# Pairing with a strand and covering its surroundings: a minibinder for an AAA+ ATPase

A protein strand offers backbone hydrogen bonds that almost any sequence could accept. The chemical problem is to make those bonds while also fitting the greasy and charged side chains around them. Our target, an AAA+ superfamily ATPase from Gammaproteobacteria (possibly just one domain of it), poses that problem to an 89-residue minibinder.

Target sequence: MPLVIEQDDRLWGVEVKKVASVQSKDGRGLARLAEQAGPSWQGGILLYTGTNTLRLEDIPSAFAVPMDQLWNKDIR

Starting binder: MEKLSKEELKEIARIAAEKALEILEKVEGDEVPEEIQKEAEKITEEIVEQLKEKLPGFSIKRAPFDENIKNGIILQNGGVKLAVFISLN

Computed backbone of the complex, before any changes:
């Protein structure tokens, strides 16, 4: 098991992918991390090349966030 | 550390995204050539080195997460852990 998550850890995930539109296969890395982390999962973002911030409905507390926001605005 | 600041998260995300784009612009279609996979490993190491320089208070190391996520990075400070990775496909 390559990733070790302790009981008191608070885990965030950041996945980077070059896609302009989010499809069902996108965010699978975040989904796997959230599953492994269980209660320790705090949330995640999928940095992508689209234009809108979108909720990733299949992943707890996760959003697809445009990379452009890194250059111009704070991430939230 | 109990919380990751917005400035720290933005810097981590920016470094990762800028470096990841160098390799992601070379990926076409669903298949990733072995050469590109090896280049992605180098890019991941470069991200680790830049993060160590910018965030000396964090423990930062490369960590594959499973058979499908081989280019992962773990940053940790106190009870806060952040997993960063590049999806080639």
């Amino acid at each position: 098991m390559p990733l070790v998550i302790e009981q008191d850890d608070r885990l965030w995930g950041v996945e980077v992918k070059k896609v302009a539109s989010v499809q069902s296969k996108d965010g699978r890395g975040l989904a796997r991390l959230a599953e492994q982390a269980g209660p320790s999962w705090q949330g995640g973002i999928l940095l992508y090349t689209g234009t809108n911030t979108l909720r990733l409905e299949d992943i707890p507390s996760a959003f697809a966030v445009p990379m452009d926001q890194l250059w111009n605005k704070d991430i939230r | 550390m109990e919380k990751l600041s917005k400035e720290e998260l933005k810097e981590i995300a920016r470094i990762a995204a800028e470096k990841a784009l160098e390799i992601l612009e070379k990926v076409e279609g669903d298949e990733v050539p072995e050469e590109i996979q090896k280049e992605a490993e180098k890019i991941t190491e470069e991200i680790v080195e830049q993060l160590k320089e910018k965030l000396p208070g964090f423990s930062i190391k490369r960590a594959p997460f499973d058979e499908n996520i081989k280019n992962g990075i773990i940053l940790q400070n106190g009870g806060v852990k952040l997993a960063v990775f590049i999806s080639l496909n």

All structures and effects here come from computer prediction, and none has been confirmed by experiment.

At the start, the binder's third strand pairs with the target backbone from Arg10 to Val16. Its first helix lies against target Met67, Leu70 and Trp71, while a loop reaches target Leu3, Arg32 and Leu33. Each mutant is built from, and compared with, the best design so far: the incumbent. Edits are always in the binder, and target residues are labelled as such.

## 1. Along the third strand

For binding to the target, Gly79→Asn + Ala83→Trp + Ile86→Val + Ser87→Phe is predicted to be highly detrimental. No reliable bound arrangement emerges. In the incumbent, Gly79, Ala83 and Ser87 all make backbone hydrogen bonds to the target, and Ser87 also bonds to target Glu15. Large rings may crowd this seam, though no single edit can be blamed.

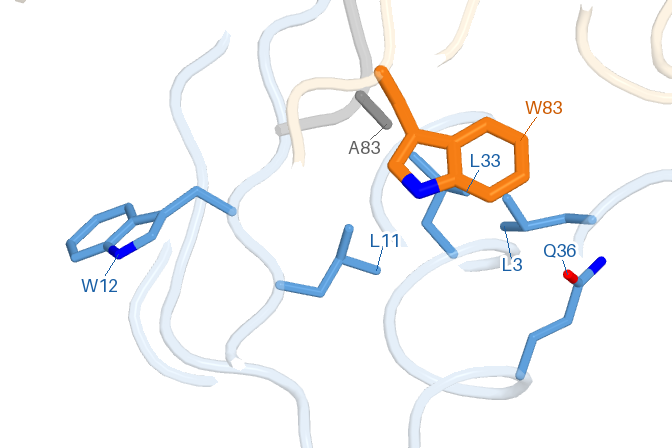
Ala83→Trp laid onto the earlier pose near target Leu11, Trp12 and Leu33, with the old side chain gray, the new one orange and target residues blue. The close-ups each come from a single predicted structure, whose polar contacts are dashed; the text goes by what most predictions agree on, which may be fewer bonds.

## 2. The first strand

With Lys61→Arg, the binder is predicted to grip the target better. Lys61 has no steady target contact, and arginine only grazes target Pro2, while binder Arg14 loses its hydrogen bond to the backbone of target Leu70. These contacts do not explain the gain. Arg61 is carried forward.

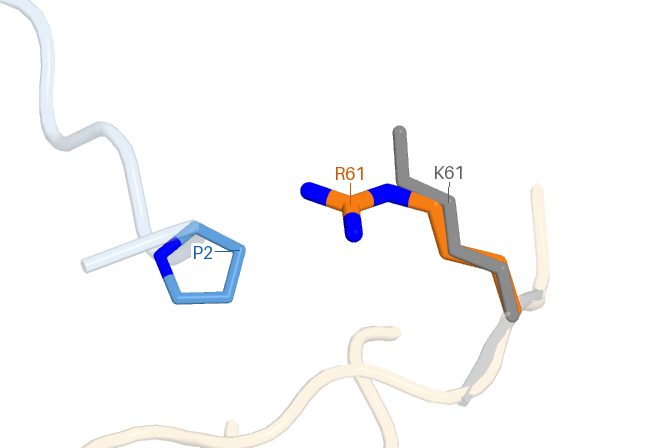
Lys61→Arg beside target Pro2.

## 3. Helix and loop

Following Leu9→Phe + Leu24→Val + Glu25→Gln + Asp66→Val, the binder is expected to bind much more weakly. Phe9 adds packing against target Val14, Ile45 and Ile75, but the shorter Val24 no longer reaches target Val16 and Lys17. Val66 trades a salt bridge with target Arg32 for contact with target Leu33. The losses plausibly outweigh the new hydrophobic contacts, and the incumbent stays.

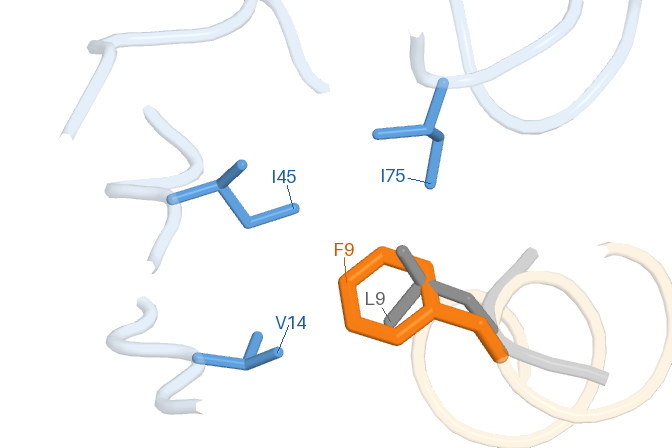
Leu9→Phe with target Val14, Ile45 and Ile75.

## 4. Along the helix and into the loop

Bottom line on Lys10→Gln + Glu18→Lys + Leu24→Ile + Phe65→Leu: improved predicted binding. Lys18 still lies against target Trp71, and Leu65 still covers target Leu3 and Leu33, while Gln10 and Ile24 touch less than their predecessors.

The gains appear elsewhere. Binder Pro64 forms a backbone hydrogen bond with target Leu3, Ala13 reaches target Leu47, and Arg14 recovers its bond to target Leu70. The binder may simply seat better, although credit cannot be divided. All four edits join the incumbent.

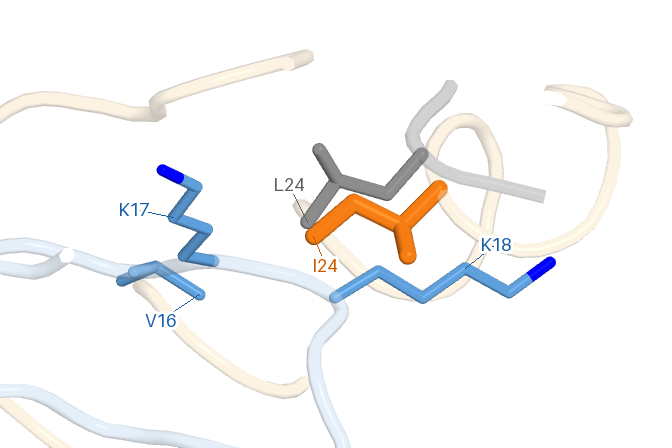
Leu24→Ile beside target Val16, Lys17 and Lys18.

## 5. Charges and branched side chains

The Glu2→Gln + Lys18→Leu + Val80→Asp + Val84→Ile variant is predicted to lose affinity. Asp80 gains a salt bridge with target Arg10, but position 2 loses its backbone bond to that residue, and binder Leu4 leaves target Trp12. Positions 18 and 84 keep their partners. A new ion pair does not guarantee a better design, and this one is dropped.

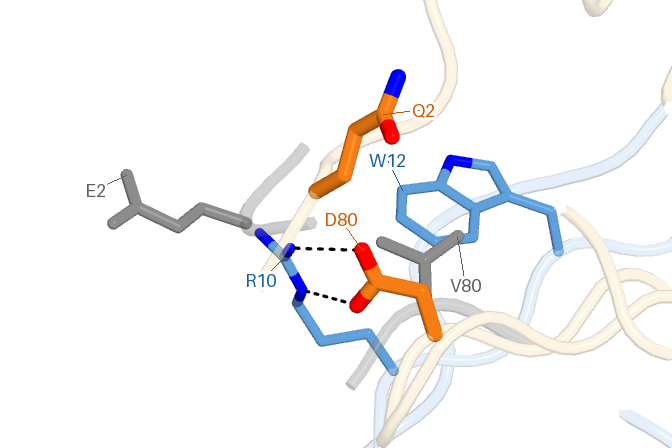
Val80→Asp and Glu2→Gln near target Arg10 and Trp12.

## 6. Position 81

For binding, Lys81→Ile is predicted to be detrimental. Isoleucine preserves the strand's backbone bonds to target Arg10 and Trp12. However, it has no charged tip to form lysine's salt bridge with target Asp9 or its hydrogen bond to the backbone of target Val4. Those polar contacts probably matter, and Lys81 stays.

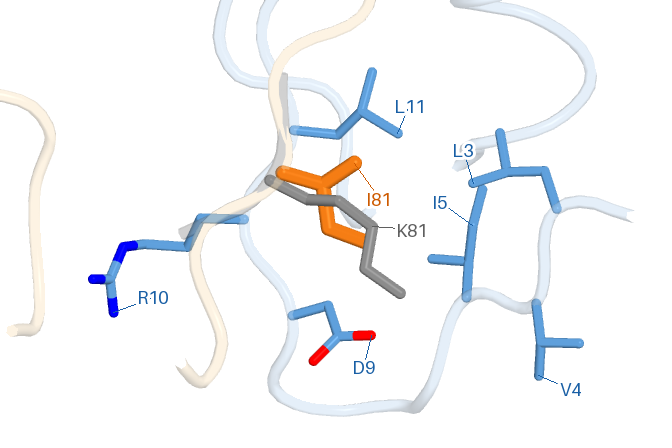
Lys81→Ile near target Val4, Asp9 and Leu11.

## 7. The N-terminus and mid-strand

With Lys3→Trp + Leu4→Ile + Ala83→Lys, the modelled grip is far worse. The binder adopts a different pose, with Trp3 and Ile4 meeting target Gln7. Position 83 abandons its backbone bonds to target Trp12 and Val14 for one to target Glu6, so the original pairing is broken there. None of the edits is kept.

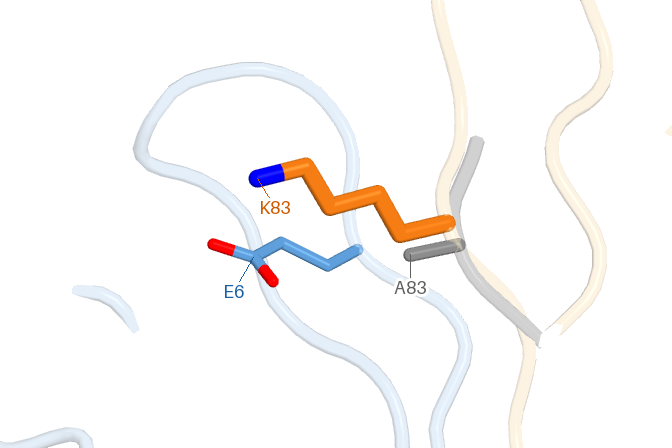
Ala83→Lys near target Glu6, with the old binder laid onto the new pose.

## 8. Helix, loop and strand

Following Ala17→Leu + Pro64→Leu + Phe85→Lys, the binder is expected to bind far more weakly. No dependable pose is found. In the incumbent, Ala17 sits against target Met67 and Trp71, Pro64 against target Pro2, and Phe85 against a largely hydrophobic patch. With three contact regions disturbed together, the cause is unresolved, and the mutant is dropped.

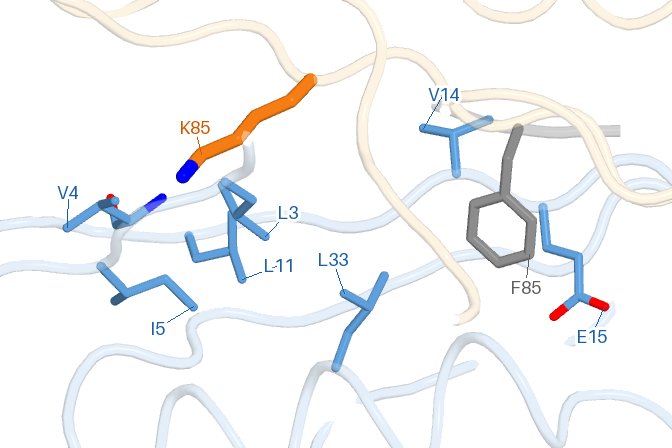
Phe85→Lys laid onto the earlier pose near target Val14, Glu15 and Leu33.

## 9. The N-terminus and helix

Bottom line on Lys3→Glu + Leu4→Met + Glu25→Arg: poorer predicted binding. Met4 keeps leucine's contact with target Trp12, and positions 3 and 25 are marginal before and after. Elsewhere, binder Glu2 loses its bond to target Arg10, and Arg61 slips off target Met1. The cost may be indirect, and the incumbent stands.

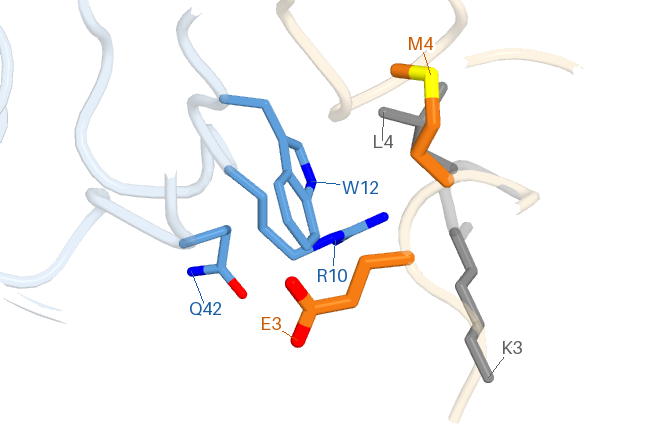
Leu4→Met and Lys3→Glu near target Arg10, Trp12 and Gln42.

## 10. A charge at position 83

The Ala83→Lys variant is predicted to lose a great deal of affinity. No convincing complex forms. Alanine pairs with target Trp12 and Val14 close to target Leu33, a setting that likely has little room for a long, charged side chain. This edit alone could account for the loss in mutant 7. Ala83 stays.

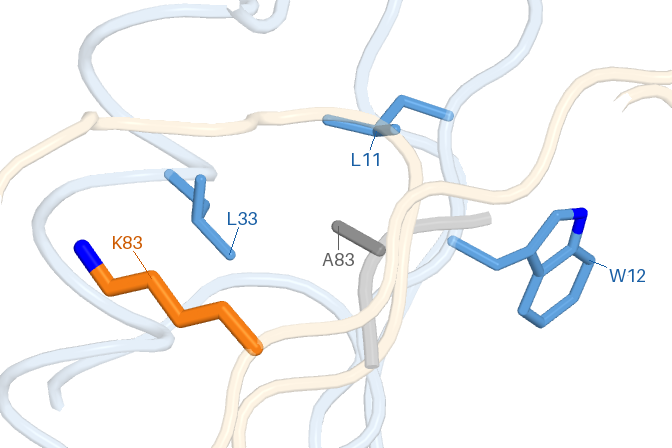
Ala83→Lys laid onto the earlier pose near target Leu11, Trp12 and Leu33.

## 11. A larger hydrophobe at position 83

For binding, Ala83→Leu is predicted to be strongly detrimental. Leucine keeps both backbone bonds and adds contact with target Leu33. Yet binder Pro64 loses its hold on target Pro2 and Leu3, and Ala13 leaves target Leu47. Even uncharged bulk seems to push other parts of the interface apart, so alanine remains.

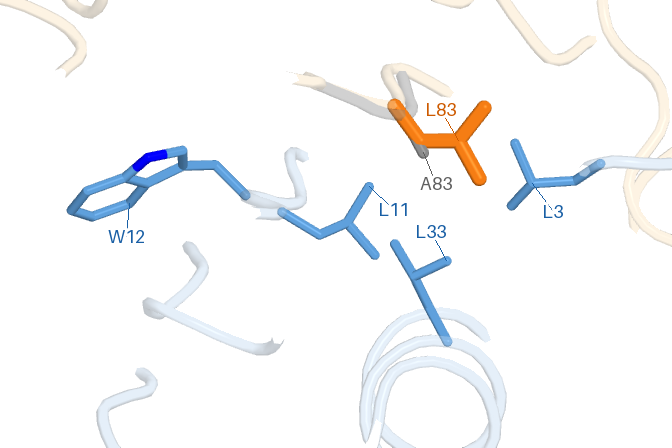
Ala83→Leu among target Leu3, Leu11, Trp12 and Leu33.

## 12. Two alanines and an asparagine

With Ala13→Leu + Asn68→Asp + Ala83→Gly, the binder is predicted to grip much worse. Leu13 adds contact with target Val14, and Asp68 forms a salt bridge with target Arg32. But the pose shifts, and Gly83 bonds to target Val4 instead of target Trp12 and Val14. Glycine may leave the strand too flexible, though the other edits could also drive the shift. All are discarded.

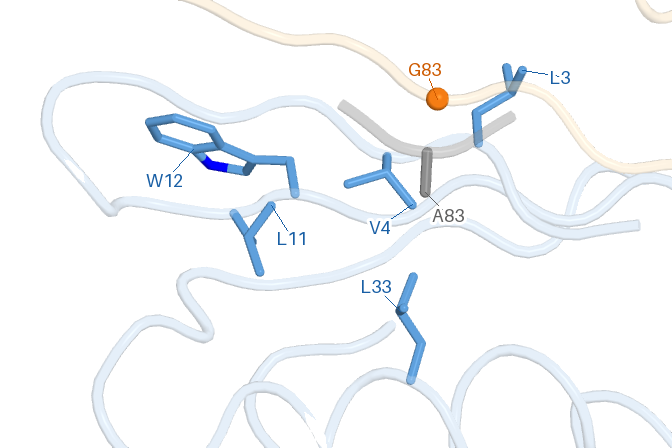
Ala83→Gly near target Val4, Trp12 and Leu33.

## 13. Positions 18, 66 and 68

Following Lys18→Leu + Asp66→Leu + Asn68→Gln, computed binding is much weaker. Leu18 still touches target Trp71. Leu66 rests against target Arg32 and Leu33, and Gln68 hydrogen-bonds to that arginine, but the salt bridge is gone. As in mutant 3, losing Asp66 accompanies a large drop, which suggests a role for its charge without isolating it. The incumbent holds.

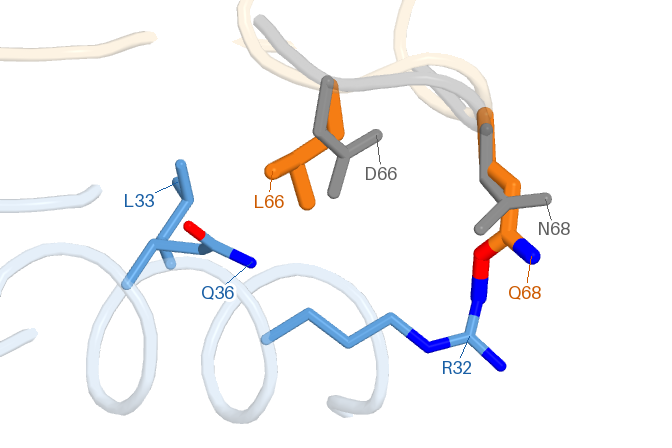
Asp66→Leu and Asn68→Gln near target Arg32, Leu33 and Gln36.

## 14. Positions 3, 24 and 82

Bottom line on Lys3→Glu + Ile24→Leu + Leu82→Val: improved binding in the model. Position 24 returns to its starting residue and still meets target Lys17 and Lys18. Glu3 only brushes target Arg10. Val82 stays on target Trp12, now joined by binder Val80. Valine's preference for strands may help, but these small contact changes offer no firm explanation. All three edits are carried forward.

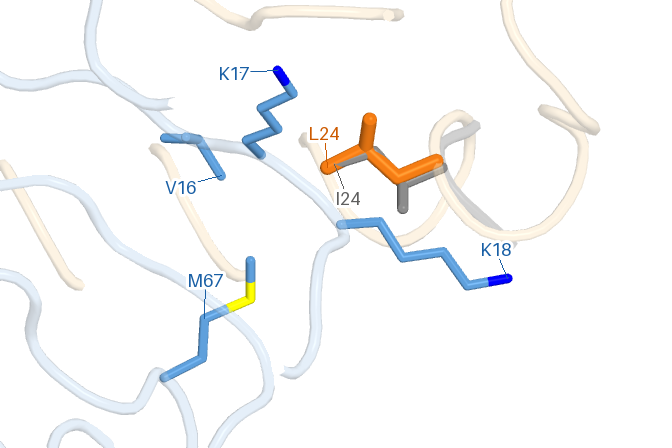
Ile24→Leu near target Val16, Lys17, Lys18 and Met67.

## 15. Four scattered positions

The Met1→Phe + Ala17→Gly + Arg61→Val + Lys81→Arg variant is expected to lose much of its affinity. Arg81 keeps lysine's polar contacts and adds a salt bridge to target Glu6. Meanwhile, Gly17 gives up packing on target Met67, and Val61 loses the hydrogen bond that Arg61 now makes to the backbone of target Met1. Phe1 finds no steady partner. The losses seem the likelier cause, and the mutant is dropped.

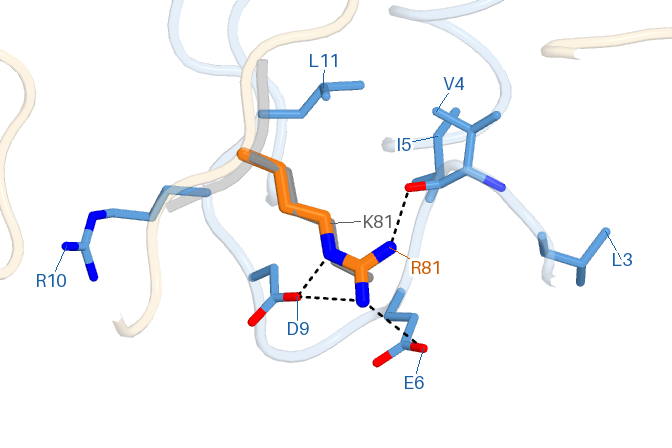
Lys81→Arg near target Val4, Glu6 and Asp9.

## 16. A charge at position 85

For binding, Phe85→Lys is predicted to be severely detrimental. No trustworthy pose remains. The incumbent's phenyl ring spans target Val14, Glu15, Gly29, Leu30 and Leu33, bridging strand and helix. Lysine probably cannot replace that broad nonpolar surface, even with an acid nearby. Phe85 stays.

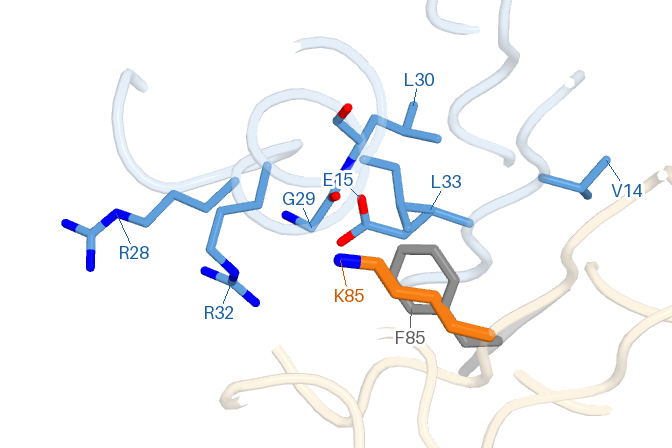
Phe85→Lys laid onto the earlier pose near target Val14, Glu15, Leu30 and Leu33.

## 17. Loop and third strand

With Ile69→Ser + Lys81→Ala + Val82→Leu + Phe85→Ala, the predicted grip is far worse. The strand's backbone bonds survive, and Leu82 adds contact with target Gly13. However, Ser69 leaves target Gly29, Ala81 loses the salt bridge to target Asp9, and Ala85 packs only against target Glu15. Strand pairing alone appears insufficient, so the incumbent remains.

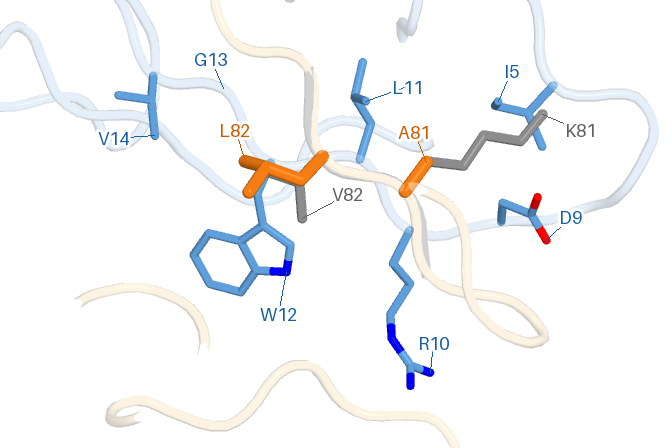
Lys81→Ala and Val82→Leu near target Asp9, Trp12 and Gly13.

## 18. A different ring at position 85

Following Phe85→His, the binder is predicted to bind more weakly. Histidine retains the backbone bonds and contact with target Glu15, but loses target Val14, Gly29, Leu30 and Leu33. Its smaller, more polar ring seems a partial substitute, costing less than lysine. Phenylalanine is retained.

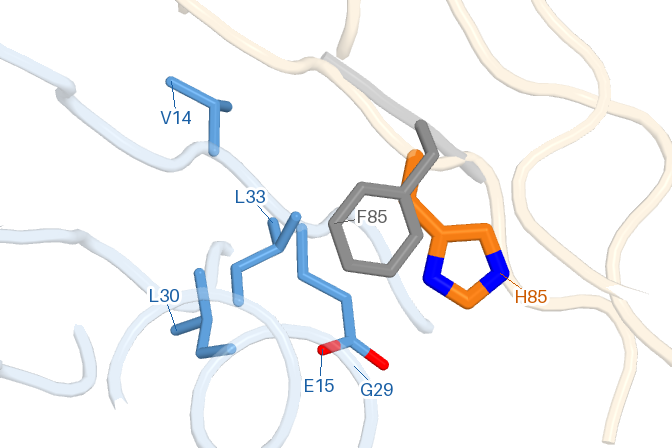
Phe85→His among target Val14, Glu15, Gly29, Leu30 and Leu33.

## 19. Positions 12, 79, 82 and 85

Bottom line on Ile12→Gln + Gly79→Phe + Val82→Ala + Phe85→Ala: much poorer predicted binding. The model finds no reliable pose. Ile12 has no steady target contact to lose, but Gly79 bonds to target Arg10 and Val82 covers target Trp12. Removing the Phe85 ring is a plausible contributor, though not isolated here. The incumbent is unchanged.

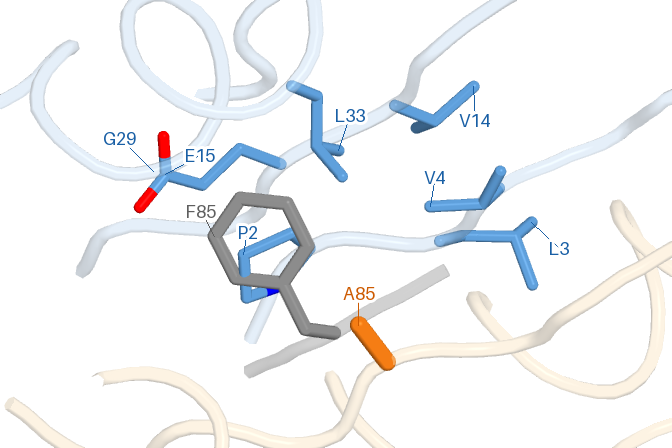
Phe85→Ala near target Val14, Glu15, Gly29 and Leu33.

## What this target wants

The best design is mutant 14, with a confidently modelled interface and far better predicted binding than the start. Its net changes are Lys3→Glu + Lys10→Gln + Glu18→Lys + Lys61→Arg + Phe65→Leu + Leu82→Val.

Final binder: MEELSKEELQEIARIAAKKALEILEKVEGDEVPEEIQKEAEKITEEIVEQLKEKLPGFSIRRAPLDENIKNGIILQNGGVKVAVFISLN

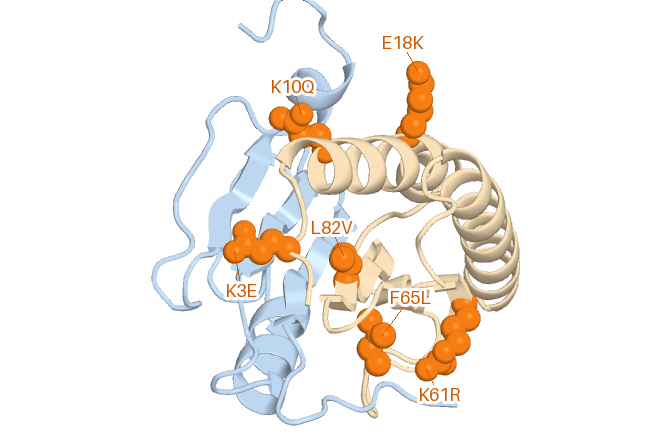
The final complex, with the target pale blue, the binder pale orange and side chains that differ from the start as orange spheres.

The predictions favor a binder strand that pairs with target Arg10 through Val16, using positions 79, 81, 83, 85 and 87. Single edits give the clearest guidance on its side chains: a long, positive residue at 81 for target Asp9 and the Val4 backbone, a small alanine at 83, and a nonpolar aromatic ring at 85. On the first strand, arginine is preferred to lysine at 61.

Evidence for the rest comes from combined edits and is less certain. The favored design has Asp66 facing target Arg32, Pro64 and Leu65 along target Leu3, and valines at 80 and 82 against target Trp12. Its helix presents Ala13, Ala17 and Leu21 to the patch formed by target Met67, Leu70 and Trp71.

The predictions argue against bulk or charge at 83, polar replacements at 85, and removing the charge at 81 or, more tentatively, 66. They also disfavor gaining one new contact at the expense of several that already hold the binder in place.